Redesigning an antibody Fv against a DUF2203 protein

The starting design is an antibody Fv set against the helices and adjoining strands and loops of a DUF2203 domain-containing protein from Chloroflexota. All structures and binding effects here are computed predictions, not experimental findings.

Target sequence: MPHYFTRAEAEALLPAISVELGKIQVHYRQAQGLEKDLEEMQVKSMGNGHHLQGKILHVQESLLEHVQALQQAMEELQTLGCELKDPEIGLIDFLSLRNGEEVYLCWHLGEEHIDYWHTLEAGFAGRQPFEDE

Starting design: VH: QVQLQQSGPRLVRPSQTLSLTCAISGDIFVSILSRLNWIRQSPSRGLEWLGYTDYRLANLNDYAVSVKSRITVNPDTSRNQFTLQLNSVTPEDTALYYCARALGSTGFGYWGQGTLVTVSS VL: QSALTQPASVSGSPGQSITISCTGTSSEIGESDRVSWYQQHPDKAPKVLLYYVDERASGVSSRFSGSKSGNTASLTISGLQAEDQADYHCSSLLYGFRWVFGGGTKLTVL

Modelled complex:
Amino acid sequence: MPHYFTRAEAEALLPAISVELGKIQVHYRQAQGLEKDLEEMQVKSMGNGHHLQGKILHVQESLLEHVQALQQAMEELQTLGCELKDPEIGLIDFLSLRNGEEVYLCWHLGEEHIDYWHTLEAGFAGRQPFEDE
Amino acid sequence: QVQLQQSGPRLVRPSQTLSLTCAISGDIFVSILSRLNWIRQSPSRGLEWLGYTDYRLANLNDYAVSVKSRITVNPDTSRNQFTLQLNSVTPEDTALYYCARALGSTGFGYWGQGTLVTVSS
Amino acid sequence: QSALTQPASVSGSPGQSITISCTGTSSEIGESDRVSWYQQHPDKAPKVLLYYVDERASGVSSRFSGSKSGNTASLTISGLQAEDQADYHCSSLLYGFRWVFGGGTKLTVL
């Protein structure tokens, strides 16, 4: 059986999750920027191909380091039992139960509390606030 | 520079699994953070996004609700390709299937040539 | 799943401007700048025209422009040419990297 989070259990993990998400966001943004830089260098490498080759290799090595860091941080999130849905905004889903049906508790980096849920079908776009007290 | 070349069967029987492959060629570093998608098109439904996987970041994937119970999209970095498997197909799965690549939050800049798949007994 | 709403068809004469609308929810369009537009000629794969509402893809003519107001994104094609006759699709990237497409618009150049 999968593990179903309560809001309280998921809230307790947010500090640890936030640390890993911070790493993920930084490395993801850096990797995206480096990949764009490589694309531009390859278009502009004309008669001076030798001049750019060393720089291209250096950027490729840096990109791979960021990808490795991303993989490590995602493994840490996996041990916490949550699901990473969007590395750009740090979007996390926690599998839970609502009235006996499977739902996701929905939270992203920057939100103070876990205040939203959605059905497995609806995703982030269909998330709803909790109204239970 | 990056090209997507599709392969797979054009006829599949109902209840079987539809399997398609999309091979990636060109600059391999452009594909490191690529989200690799399957999209299908039919006259009645237009373009319909089916799902994606990240090429290198394992476990970063998701699927459209309409097919989520039957679909898997897998990268194969050793062969520079990715695959679609759609289980338990019906005639309503008859469509023109495309693979496509998005980079970050941009749209689909690279598309495969399309594979028309017919589901019929 | 709801699709983005586009008119089924639009038409215009060479040299004129036309606009194709794409309407969704606030989470699909209104609060998001992750809207893209595609041109598709018969028997061809779609080709991206615009990213991020109004950013043209490499090699795309400045005759194609985009905008957004409220929950509606718009593609405008100025100086219509015969080769602009095609299907046009809008799409939005939802958080979680899920995509939604519009139903498509057939443009006829008369």

Binder residues carry H: or L: for the heavy or light chain, numbered sequentially along each, and target residues have no prefix. The first two heavy-chain loops lay hydrophobic side chains on the helices, while the third joins the light chain around the acidic D86 and E88. Each variant is made from and compared with the reference, the best design so far.

How does a variant with H:F29Y and H:S105R compare with the start, where H:F29 rests on L38, Q60 and L64 and H:S105 hydrogen-bonds to E88? It is predicted to bind far more tightly and becomes the reference. The tyrosine hydrogen-bonds to Q42, the arginine forms salt bridges with D86 and E88, and H:D62 now pairs with K85. A long, positive side chain plausibly suits the acidic patch, though either substitution could supply the gain.

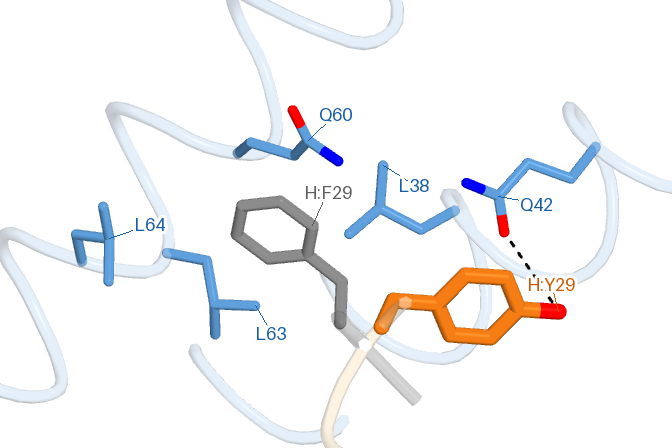
H:F29Y near L38, Q42, Q60 and L64, with the old side chain gray, the new one orange and target residues blue. In every panel, a dashed line is a polar contact in that particular model; only those that persist from model to model count as bonds in the text.

Are H:Y29I, H:D54N and L:Y95P deleterious, given that H:Y29 bonds to Q42, H:D54 has no stable partner, and L:Y95 lies against K85, L91, G123 and F124? Yes, predicted binding weakens. The isoleucine meets L38 instead of Q42, the asparagine remains unengaged, and the proline keeps only F124. Removing either tyrosine could explain the decline.

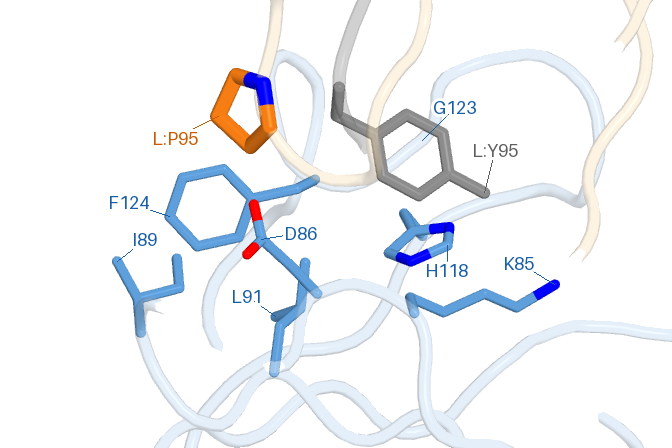
L:Y95P beside K85, L91, G123 and F124.

Will H:L60R, H:R105K and L:Y95V let the binder engage more strongly? The leucine touches L84 and P87, the arginine pairs with D86 and E88, and the tyrosine covers the surface around F124. No, modelled binding is far weaker. No reliable placement emerges for this variant, so contacts cannot explain the result.

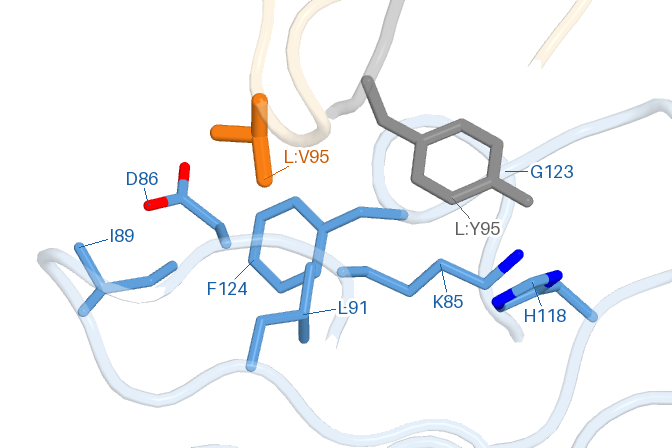
The site of L:Y95V, with K85, L91, G123 and F124.

How does binding change with H:I32Y and L:S27R? H:I32 touches Y28 and A31 and bonds to E35 through its backbone, while L:S27 only grazes A125. The variant is expected to bind more weakly than the reference. The tyrosine lies on L63, L64 and V67 instead, and the arginine bonds to the backbone of A125. These gains apparently do not repay the losses, which include a salt bridge from H:K68 to E83.

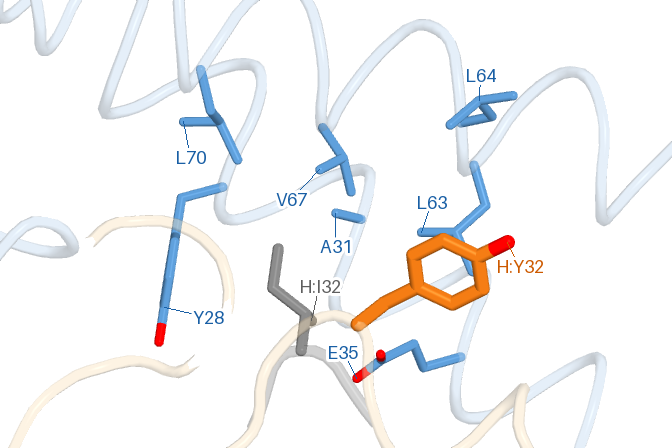
H:I32Y among Y28, A31, E35, L63, L64 and V67.

Is H:I32Y deleterious alongside H:R35S, replacing the isoleucine on Y28 and A31 and an arginine hydrogen-bonded to Y28? Yes, severely so in the prediction. The tyrosine reaches L63 and L64, the serine finds no lasting contact, and H:L60 leaves L84 and P87. The larger drop may reflect H:R35S, but this variant also lacks the previous one's L:S27R.

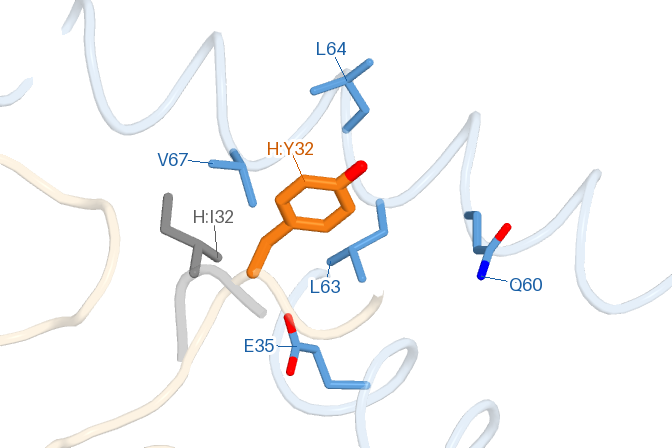
H:I32Y near E35, L63 and L64, with the old binder laid onto the new pose.

Do H:I32L, H:R56F and H:R105S strengthen the hold? H:I32 sits by Y28 and A31, H:R56 rests on V67 with a backbone bond to Q71, and H:R105 bridges to D86 and E88. No, the computed hold is weaker. The leucine turns to L63 and V67, the phenylalanine only brushes V67 and Q71, and the serine hydrogen-bonds to E88. Giving up the salt bridges is one likely cost.

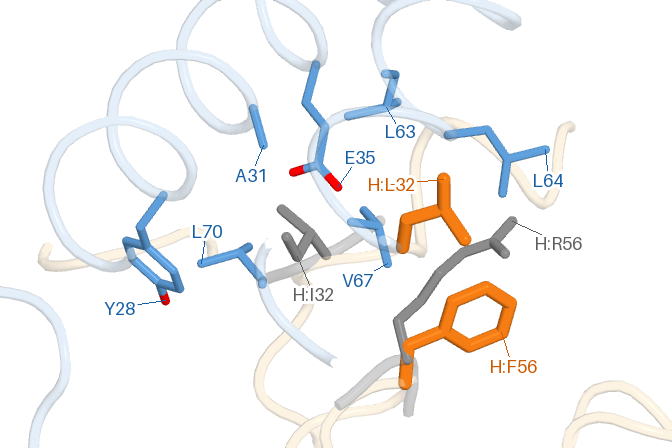
H:I32L and H:R56F with Y28, A31, E35, L63 and V67.

How does a variant with H:L57I, H:R105Y and L:Y95G fare? H:L57 nestles among Y28, L70, Q71 and M74, H:R105 holds the acidic patch, and L:Y95 spans the surface from K85 to F124. Predicted binding is far weaker than the reference's. The isoleucine loses Q71, H:Y105 offers D86 a hydrogen bond but no charge, and the glycine scarcely reaches F124. Lost packing and lost charge pairing probably add up.

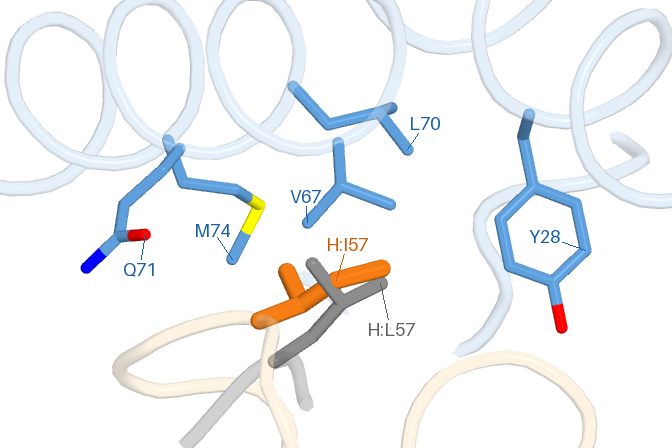
H:L57I among Y28, L70, Q71 and M74.

Are H:Y29L and H:V30K harmful, when the tyrosine bonds to Q42 and the valine just skims E35? Yes, they are predicted to weaken binding. Neither new side chain settles on the target. As with H:Y29I, the loss of the Q42 contact suggests that the tyrosine's reach and hydroxyl are useful.

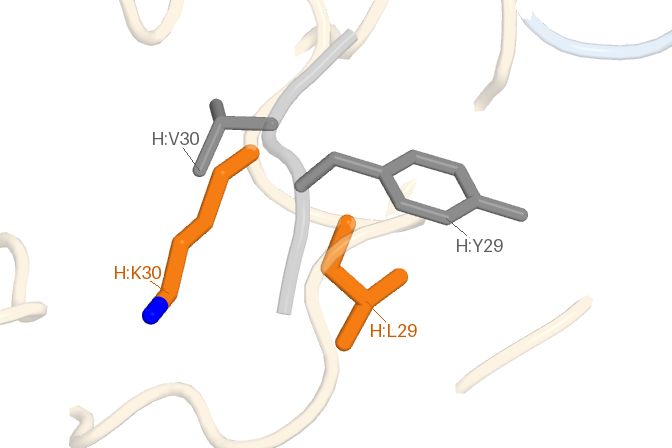
H:Y29L and H:V30K, with the old binder laid onto the new pose and no target residue close enough to draw.

Will the binder engage more strongly with H:N59V, H:L60W and H:R105N? H:N59 touches M74 and bonds to Q78, H:L60 rests on L84 and P87, and H:R105 pairs with D86 and E88. No, it is modelled to engage less strongly. The pose shifts, leaving the valine free, the tryptophan on E83 and H:N105 bonded to E88. L:R34 takes over the salt bridges to D86 and E88, but H:D62 loses K85. Tryptophan may be too bulky for the leucine's place.

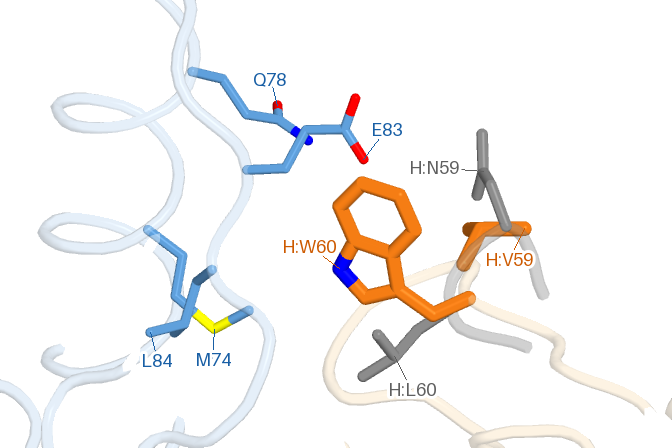
H:L60W and H:N59V near M74, Q78, E83 and L84, with the old binder laid onto the new pose.

How do H:L60V and L:Y95V, which shorten the leucine on L84 and P87 and the tyrosine around F124, affect binding? The variant is predicted to bind far more weakly than the reference. H:V60 has no steady partner, L:V95 keeps only F124, and the binder shifts, taking H:L57 off L70. Valine is probably too short to brace one or both sites.

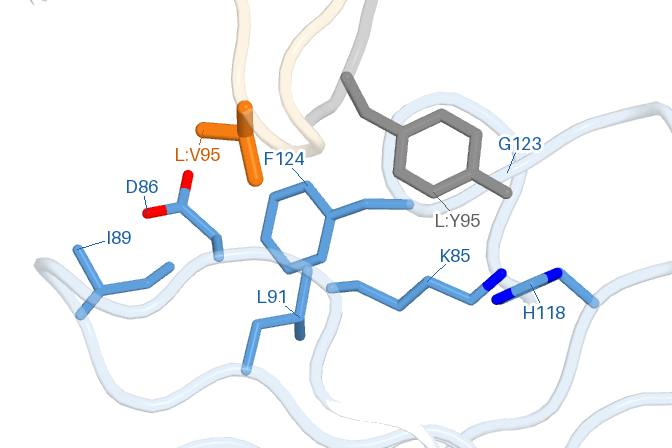
L:Y95V beside K85, L91, G123 and F124.

Is it deleterious to combine H:R56Y, H:R105D and L:Y95P, whose old residues meet V67 and Q71, the acidic patch, and the F124 surface respectively? Yes, computed binding falls. H:Y56 keeps the old contacts and adds L64, but the proline retains only F124, and the aspartate sits close to E88. Charge repulsion and reduced packing are both plausible causes.

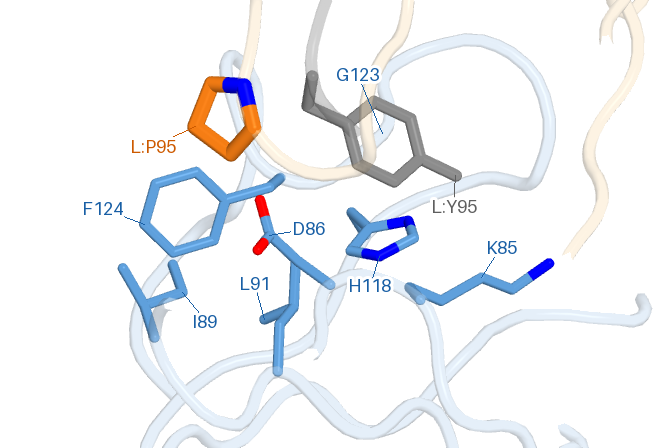
L:Y95P with K85, D86, L91, G123 and F124.

Can H:S31Y, H:L57S and L:G96A tighten the grip? H:S31 bonds to E35, H:L57 sits among Y28, L70, Q71 and M74, and L:G96 lightly touches K85 and D86. No, the expected grip is far weaker. The binder cannot be placed with confidence, so the cause is unclear, although serine would be a poor chemical match for the leucine's largely hydrophobic surroundings.

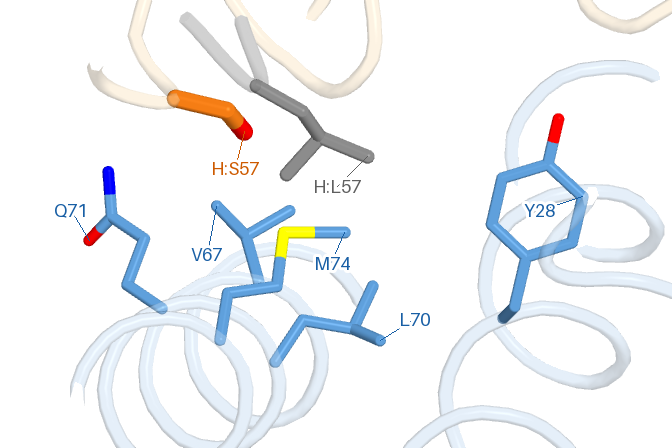
The site of H:L57S, with Y28, L70, Q71 and M74.

How does a variant with H:I32T, H:L57I and H:N59D compare? H:I32 touches Y28 and A31, H:L57 lies between Y28 and the helix bearing L70, and H:N59 meets M74 and Q78. It is predicted to bind far more weakly. The threonine and aspartate make only glancing contacts, and H:I57 keeps L70 and M74 but loses Y28 and Q71. A looser fit along the helices is the likely reason.

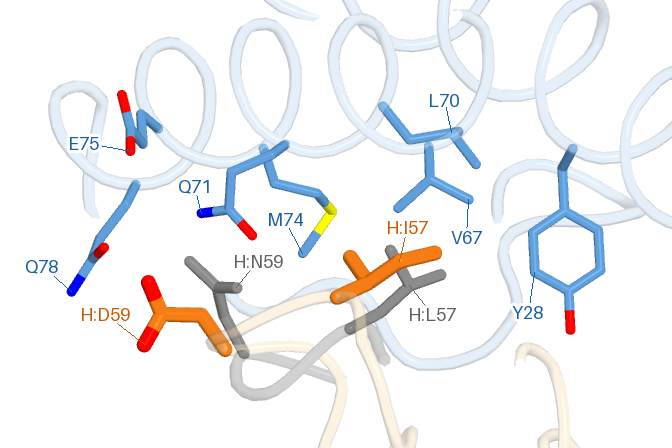
H:L57I and H:N59D near Y28, L70, Q71, M74 and Q78.

Are H:I32F, H:N59E and H:L103R deleterious, with H:I32 on Y28 and A31, H:N59 on M74 and Q78, and H:L103 lacking a stable contact? No, they are predicted to be advantageous, and this variant becomes the reference. The arginine forms salt bridges with E35 and E39, and the phenylalanine rests on L63 and V67. The glutamate touches M74 and the like-charged E75, and H:R35 loses its bond to Y28, which therefore seems dispensable. The new charge pairing is a plausible source of the gain, but no variant isolates it.

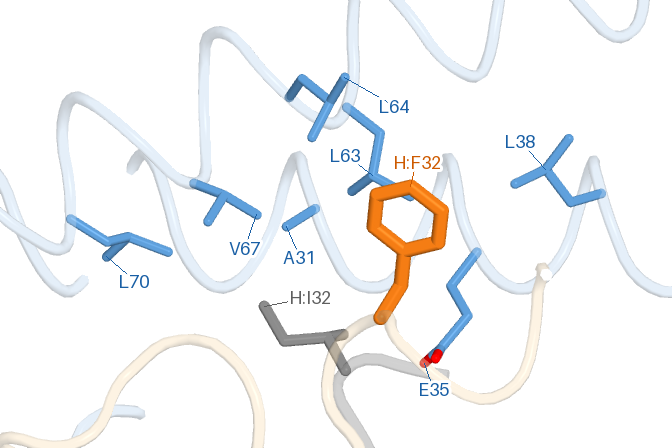
H:I32F among A31, E35, L63 and V67.

The best design overall carries H:F29Y, H:I32F, H:N59E, H:L103R and H:S105R. It has a confidently modelled interface and is predicted to bind far more tightly than the start.

Final design: VH: QVQLQQSGPRLVRPSQTLSLTCAISGDIYVSFLSRLNWIRQSPSRGLEWLGYTDYRLAELNDYAVSVKSRITVNPDTSRNQFTLQLNSVTPEDTALYYCARARGRTGFGYWGQGTLVTVSS VL: QSALTQPASVSGSPGQSITISCTGTSSEIGESDRVSWYQQHPDKAPKVLLYYVDERASGVSSRFSGSKSGNTASLTISGLQAEDQADYHCSSLLYGFRWVFGGGTKLTVL

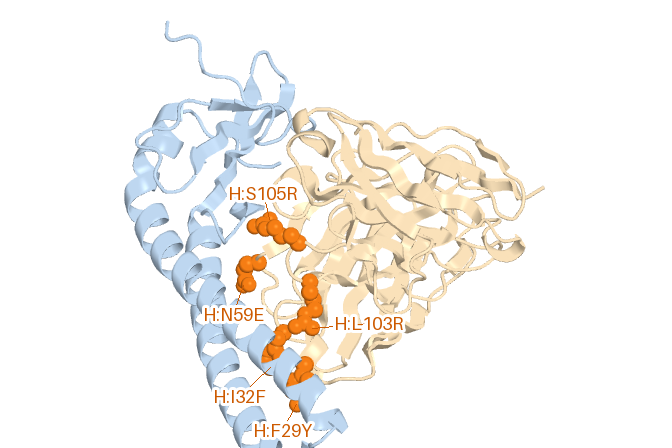
The whole final complex, with the target pale blue, the binder pale orange and side chains that differ from the start as orange spheres.

What does this target want from a binder? Because the substitutions come in groups, each position's role is an inference. The predictions favor arginines facing its acidic patches: H:R105 at D86 and E88, and H:R103 at E35 and E39. They favor hydrophobic side chains along the helices, with H:L57 against Y28, L70 and M74 and the neighboring H:L60 against L84 and P87. Phenylalanine is accommodated at H:32, whereas variants with tyrosine, leucine or threonine there lose ground. Tyrosine is preferred at H:29, beside Q42, and at L:95, across K85, G123 and F124. The predictions argue against shrinking those tyrosines, replacing the leucines at H:57 and H:60 even with similar branched residues, or putting a neutral or acidic side chain at H:105.